# Mutating a nanobody against the minor capsid protein

Target, the minor capsid protein: MCNQNIILKLKVEDPDDIYGESTDFDEIKLDNCVVHARTVYEGSNNNRQIVSNATVMLYSGITTPFIELTKDHLGSKVEYNGIEYTLTNISEDRDPFSNEIYQYKLGVI

Starting nanobody, numbered sequentially: QLQLVESGGGLVQAGGSMRLSCAASRNIGYFEMGWHRQAPGKQRELVAKIHYDSTDYADSVKGRFTISRDNTKNTVYLQMNSLKVEDTAVYYCAAYYYAKDKWYWGQGTQVTVSS

Nothing here is measured at the bench; all structures and binding effects are computed predictions.

## Tyr30 to Phe, Phe31 to Ile, Tyr52 to Phe

In the binder's CDR1 loop, Tyr30 touches target Val12 and Glu13, and Phe31 touches target Pro15. In CDR2, Tyr52 meets target Asp26, Ile28 and Ile67. What is the net effect of these mutations?

Result: A large predicted loss, with no reliable binding pose. Removing the tyrosine hydroxyls probably costs hydrogen bonds to the target's Glu13 backbone and Asp26, though no mutation is isolated.

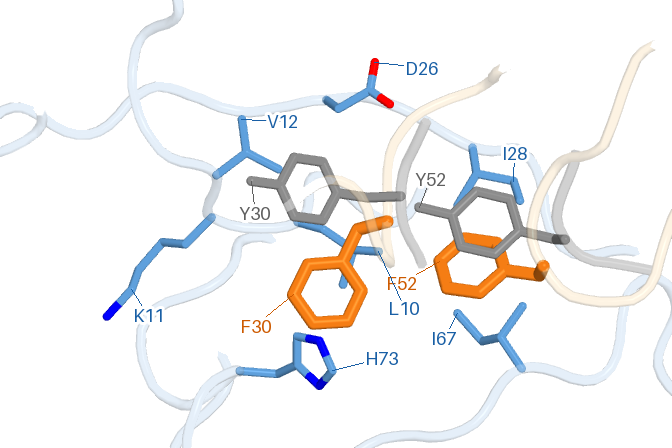
Tyr30 to Phe and Tyr52 to Phe (old side chains gray, new orange) near target Val12, Asp26 and Ile28 (blue). Throughout, dashed lines are the polar contacts of just the one model drawn; a bond that most other predictions lack is treated as absent in the text.

## Asp53 to Ser, Tyr97 to Gln

CDR2's Asp53 touches target Pro65 and the Phe66 backbone. CDR3's Tyr97 lies along target Val12 through Pro15, hydrogen-bonding to Asp24 and the Asp14 backbone. What happens with Ser and Gln?

Result: Predicted binding gets much weaker. The mutant cannot be placed convincingly, plausibly because glutamine lacks the ring's broad surface, although Ser53 may contribute.

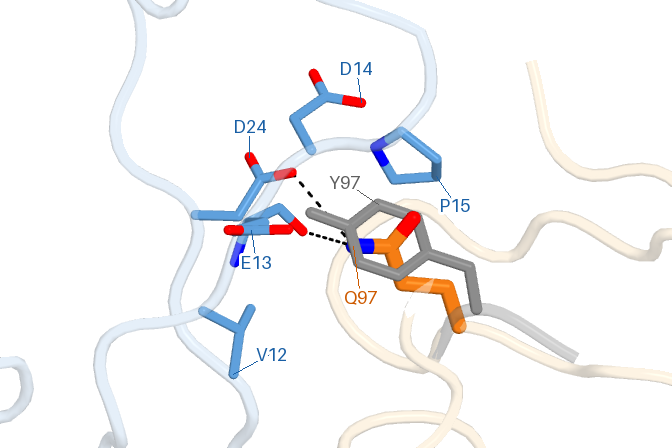
Tyr97 to Gln beside target Pro15 and Asp24.

## Lys100 to Ser

CDR3's Lys100 forms salt bridges with target Asp14 and Asp24. Would serine disrupt binding?

Result: Yes, modelled binding weakens. Ser100 only grazes target Asp14. Binder His51 gains a hydrogen bond to target Asp26, apparently too little to replace the charge pairing.

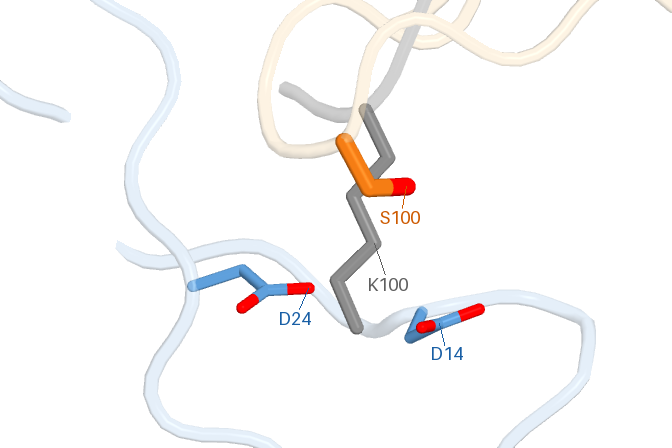
Lys100 to Ser beside target Asp14 and Asp24.

## Lys100 to Asp, Lys102 to Tyr

Alongside Lys100's salt bridges, CDR3's Lys102 pairs with target Asp14 and Asp16. Is binding lower or higher after replacing both?

Result: Predicted to be far lower, with no dependable pose. Removing two positive charges and adding a negative one likely suits this acidic patch poorly.

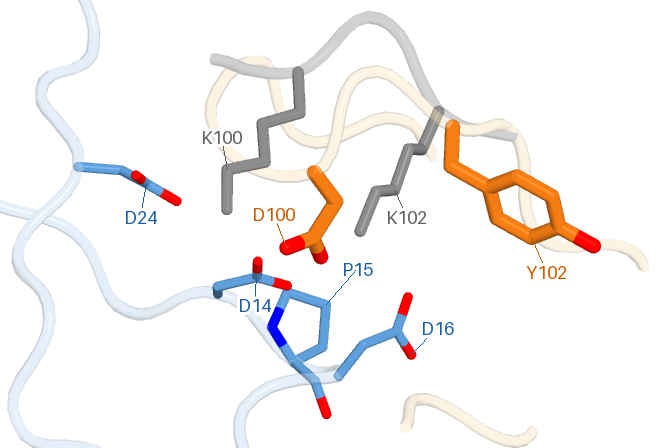
Lys100 to Asp and Lys102 to Tyr, overlaid on the earlier pose, near target Asp14, Asp16 and Asp24.

## Tyr97 to Arg

The binder's Tyr97 packs against target Val12 and Pro15 amid acidic residues. What happens when it becomes arginine?

Result: Binding is expected to deteriorate sharply. The pose becomes uncertain, suggesting that complementary charge cannot replace the ring's fit.

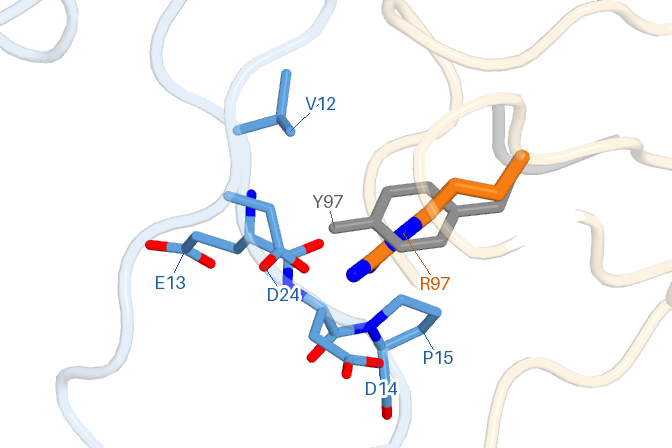
Tyr97 to Arg, overlaid on the earlier pose, near target Asp14 and Asp24.

## Tyr104 to Phe

CDR3's Tyr104 rests on target Pro15 and Asp16, hydrogen-bonding to the latter. Is binding gained or reduced with phenylalanine?

Result: Greatly reduced in the prediction, with no trustworthy pose. Only the hydroxyl is removed, so its hydrogen bond probably matters.

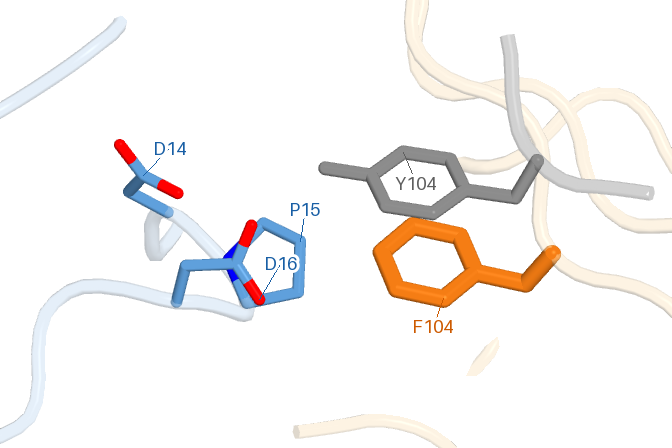
Tyr104 to Phe beside target Pro15 and Asp16.

## His51 to Arg, Ala99 to Pro

CDR2's His51 scarcely reaches target Asp26, while CDR3's Ala99 touches target Asp24. What is the net effect of this pair?

Result: A predicted gain, making this mutant the running best. Arg51 forms a salt bridge with target Asp26 and hydrogen-bonds to the Glu27 backbone. Pro99 covers target Asp24, Phe25 and Asp26, though binder Lys100 loses packing against target Asp14. Either the added charge pairing or proline's rigid ring could explain the gain.

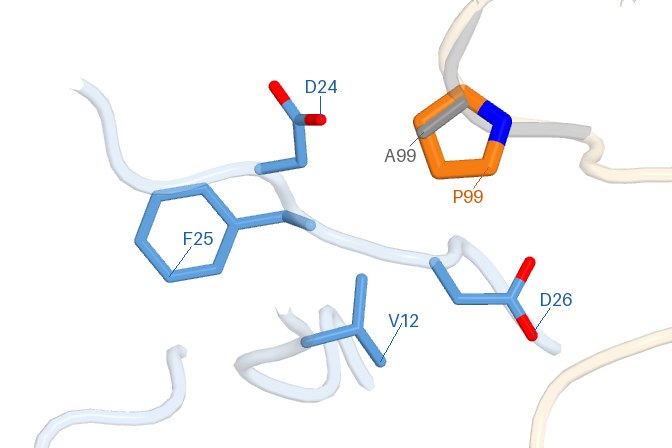
Ala99 to Pro beside target Asp24, Phe25 and Asp26.

## Phe31 to Leu, Asp53 to Ser, Tyr104 to Val

The binder's Phe31 and Tyr104 both touch target Pro15, and its Asp53 meets target Pro65 and Phe66. What happens if all three shrink?

Result: Computed binding gets weaker. Leu31 and Ser53 keep only faint contact, Val104 has none that lasts, and binder Gln1 loses its hydrogen bonds to target Pro15 and Asp16. Shorter reach is a plausible cause, but the blame cannot be divided.

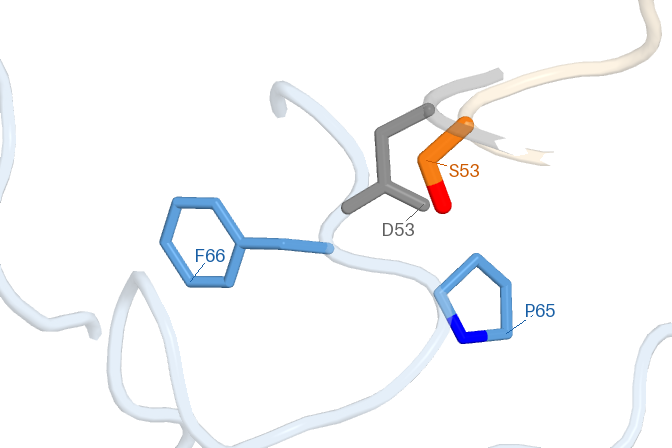
Asp53 to Ser beside target Pro65 and Phe66.

## Arg51 to Asn, Tyr97 to Lys, Pro99 to Asn

Together these binder residues contact the target's strand from Asp24 to Glu27, with Tyr97 also reaching its Pro15 loop. Would the mutations disrupt binding?

Result: Yes, severely, the model predicts. No clear pose emerges, perhaps because a salt bridge and two packing rings disappear together.

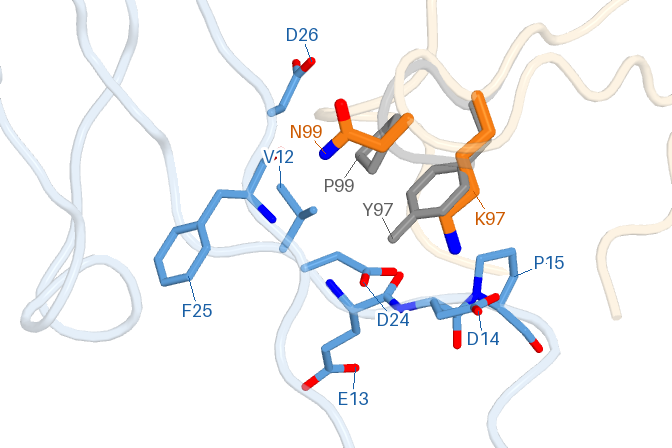
Tyr97 to Lys and Pro99 to Asn, overlaid on the earlier pose, near target Pro15 and Asp24.

## Pro99 to His

The binder's Pro99 lies against target Asp24, Phe25 and Asp26. Is binding lower or higher with histidine?

Result: Much lower, as modelled. His99 touches target Asp24 and hydrogen-bonds to Asp26, and binder Asn71 gains a hydrogen bond to target Glu68. However, binder Arg51 releases the target's Glu27 backbone, while target Asp24 loses Tyr97's packing and Lys100's salt bridge. The bulkier residue seems to unsettle its neighbours.

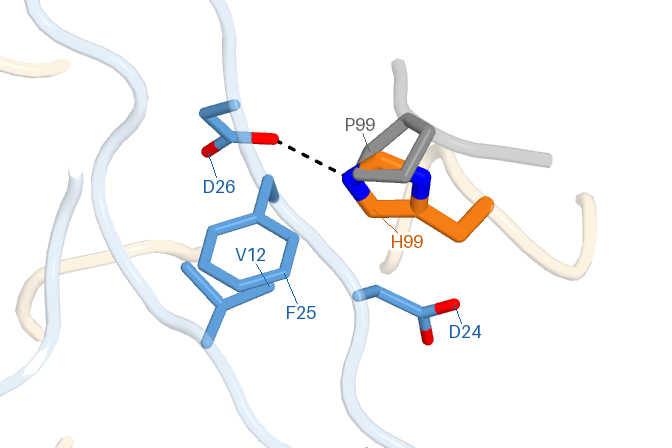
Pro99 to His beside target Asp24 and Asp26.

## Ser54 to Asp

CDR2's Ser54 just brushes target Pro65. What happens when the binder carries aspartate here?

Result: Predicted binding stays about level, and the running best keeps serine. Asp54 finds no stable partner, so presumably little is gained or lost.

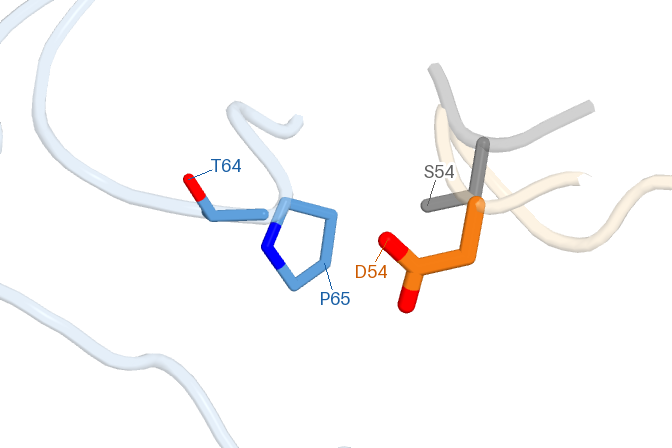
Ser54 to Asp near target Thr64 and Pro65.

## Tyr97 to Asp

The binder's Tyr97 hydrogen-bonds to target Asp24 and the Asp14 backbone. Is binding gained or reduced with aspartate?

Result: Heavily reduced in the model, leaving the pose unresolved. Aspartate probably sacrifices ring packing while repelling the target's nearby acids.

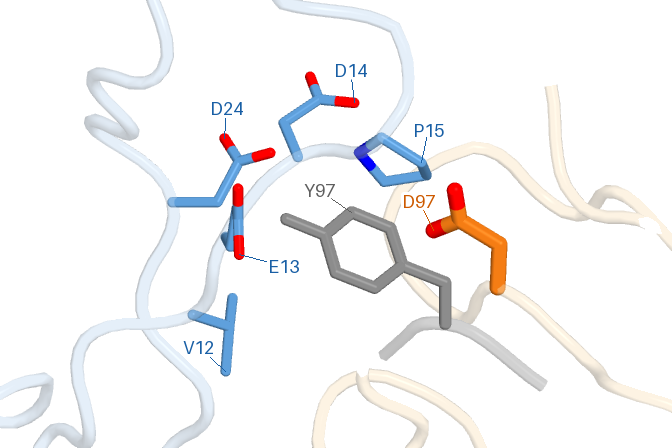
Tyr97 to Asp beside target Asp14 and Asp24.

## Ser54 to Leu

The binder's Ser54 still makes only glancing contact with target Pro65. What is the net effect of leucine?

Result: A computed gain, and a new running best. Leu54 packs against target Pro65, a nonpolar match that likely outweighs binder Tyr97 losing contact with target Glu13.

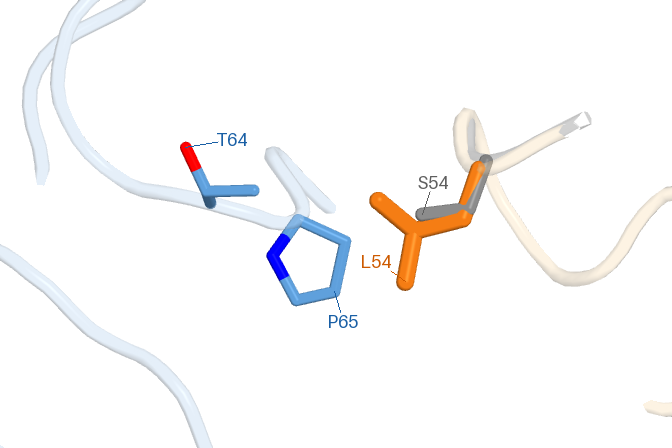
Ser54 to Leu near target Thr64 and Pro65.

## Tyr97 to Arg, Pro99 to Ser

Both binder residues rest against target Asp24. What happens if we go with Arg and Ser?

Result: Modelled binding weakens. Arg97 forms a salt bridge with target Asp24, touches Pro15 and hydrogen-bonds to the Glu13 backbone. Ser99 also bonds to target Asp24, but binder Lys100 loses its bridge there, and binder Gln1 loses its hydrogen bonds. The new polar contacts apparently fail to repay these losses and the missing rings.

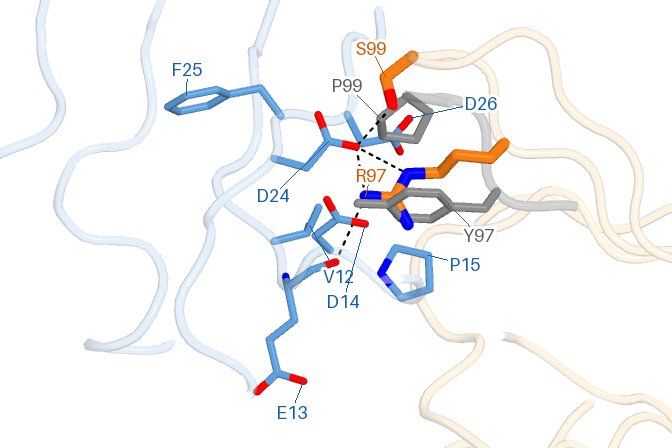
Tyr97 to Arg and Pro99 to Ser near target Glu13, Pro15 and Asp24.

## Arg26 to Lys, Pro99 to Tyr

CDR1's Arg26 touches target Pro15 and hydrogen-bonds to its backbone, while binder Pro99 sits on the target's Asp24 strand. Would these mutations disrupt binding?

Result: Yes, predicted binding falls steeply, with no credible pose. Crowding at position 99 would fit the histidine result, though Lys26 may also cost something.

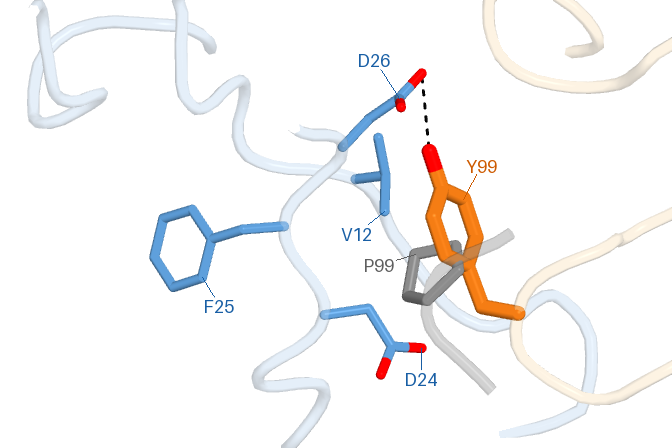
Pro99 to Tyr beside target Asp24, Phe25 and Asp26.

## Phe31 to Ile, Lys100 to Arg, Asp101 to Glu

The binder's Phe31 touches target Pro15, its Lys100 bridges target Asp14 and Asp24, and CDR3's Asp101 has no lasting target contact. Is binding lower or higher afterwards?

Result: Higher, by prediction, and this mutant becomes the running best. Ile31 still touches target Pro15, Glu101 stays unengaged, and Arg100 keeps both bridges while adding packing against target Asp14. Binder Gln1 trades its hydrogen bonds for packing against target Asp16, which now bonds to the binder's Leu2 backbone. Arginine's broad charged tip may help, but its effect is not isolated.

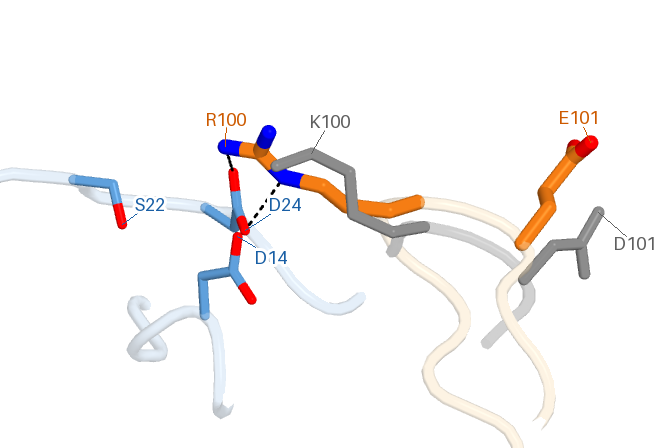
Lys100 to Arg and Asp101 to Glu near target Asp14, Ser22 and Asp24.

## What this target wants

The best design overall, predicted to bind far better than the start: QLQLVESGGGLVQAGGSMRLSCAASRNIGYIEMGWHRQAPGKQRELVAKIRYDLTDYADSVKGRFTISRDNTKNTVYLQMNSLKVEDTAVYYCAAYYYPREKWYWGQGTQVTVSS

It carries Ile31, Arg51, Leu54, Pro99, Arg100 and Glu101.

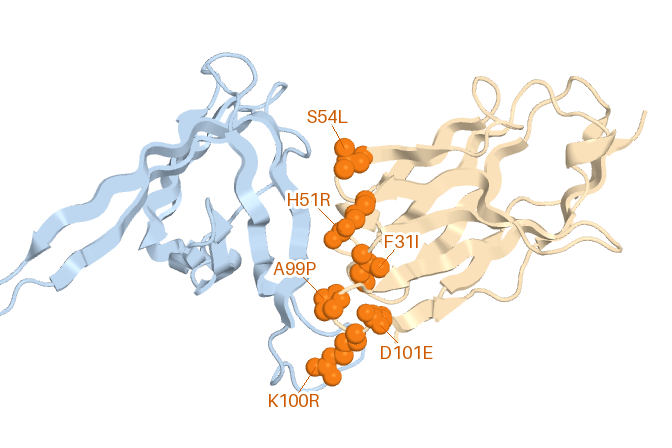
The final complex, with the target pale blue, the binder pale orange and mutated side chains as orange spheres.

The predictions favor positive side chains at binder positions 51, 100 and 102, facing target Asp14, Asp16, Asp24 and Asp26. They favor tyrosines that both pack and hydrogen-bond at 97 and 104, and less certainly at 30 and 52. Nonpolar contact completes the fit: compact Pro99 on the target's strand, Leu54 on target Pro65, and Ile or Phe at 31 on target Pro15.

They argue against bulk at binder position 99, removing the positive charge at 100, dropping Tyr104's hydroxyl, or replacing Tyr97, even with a positive residue.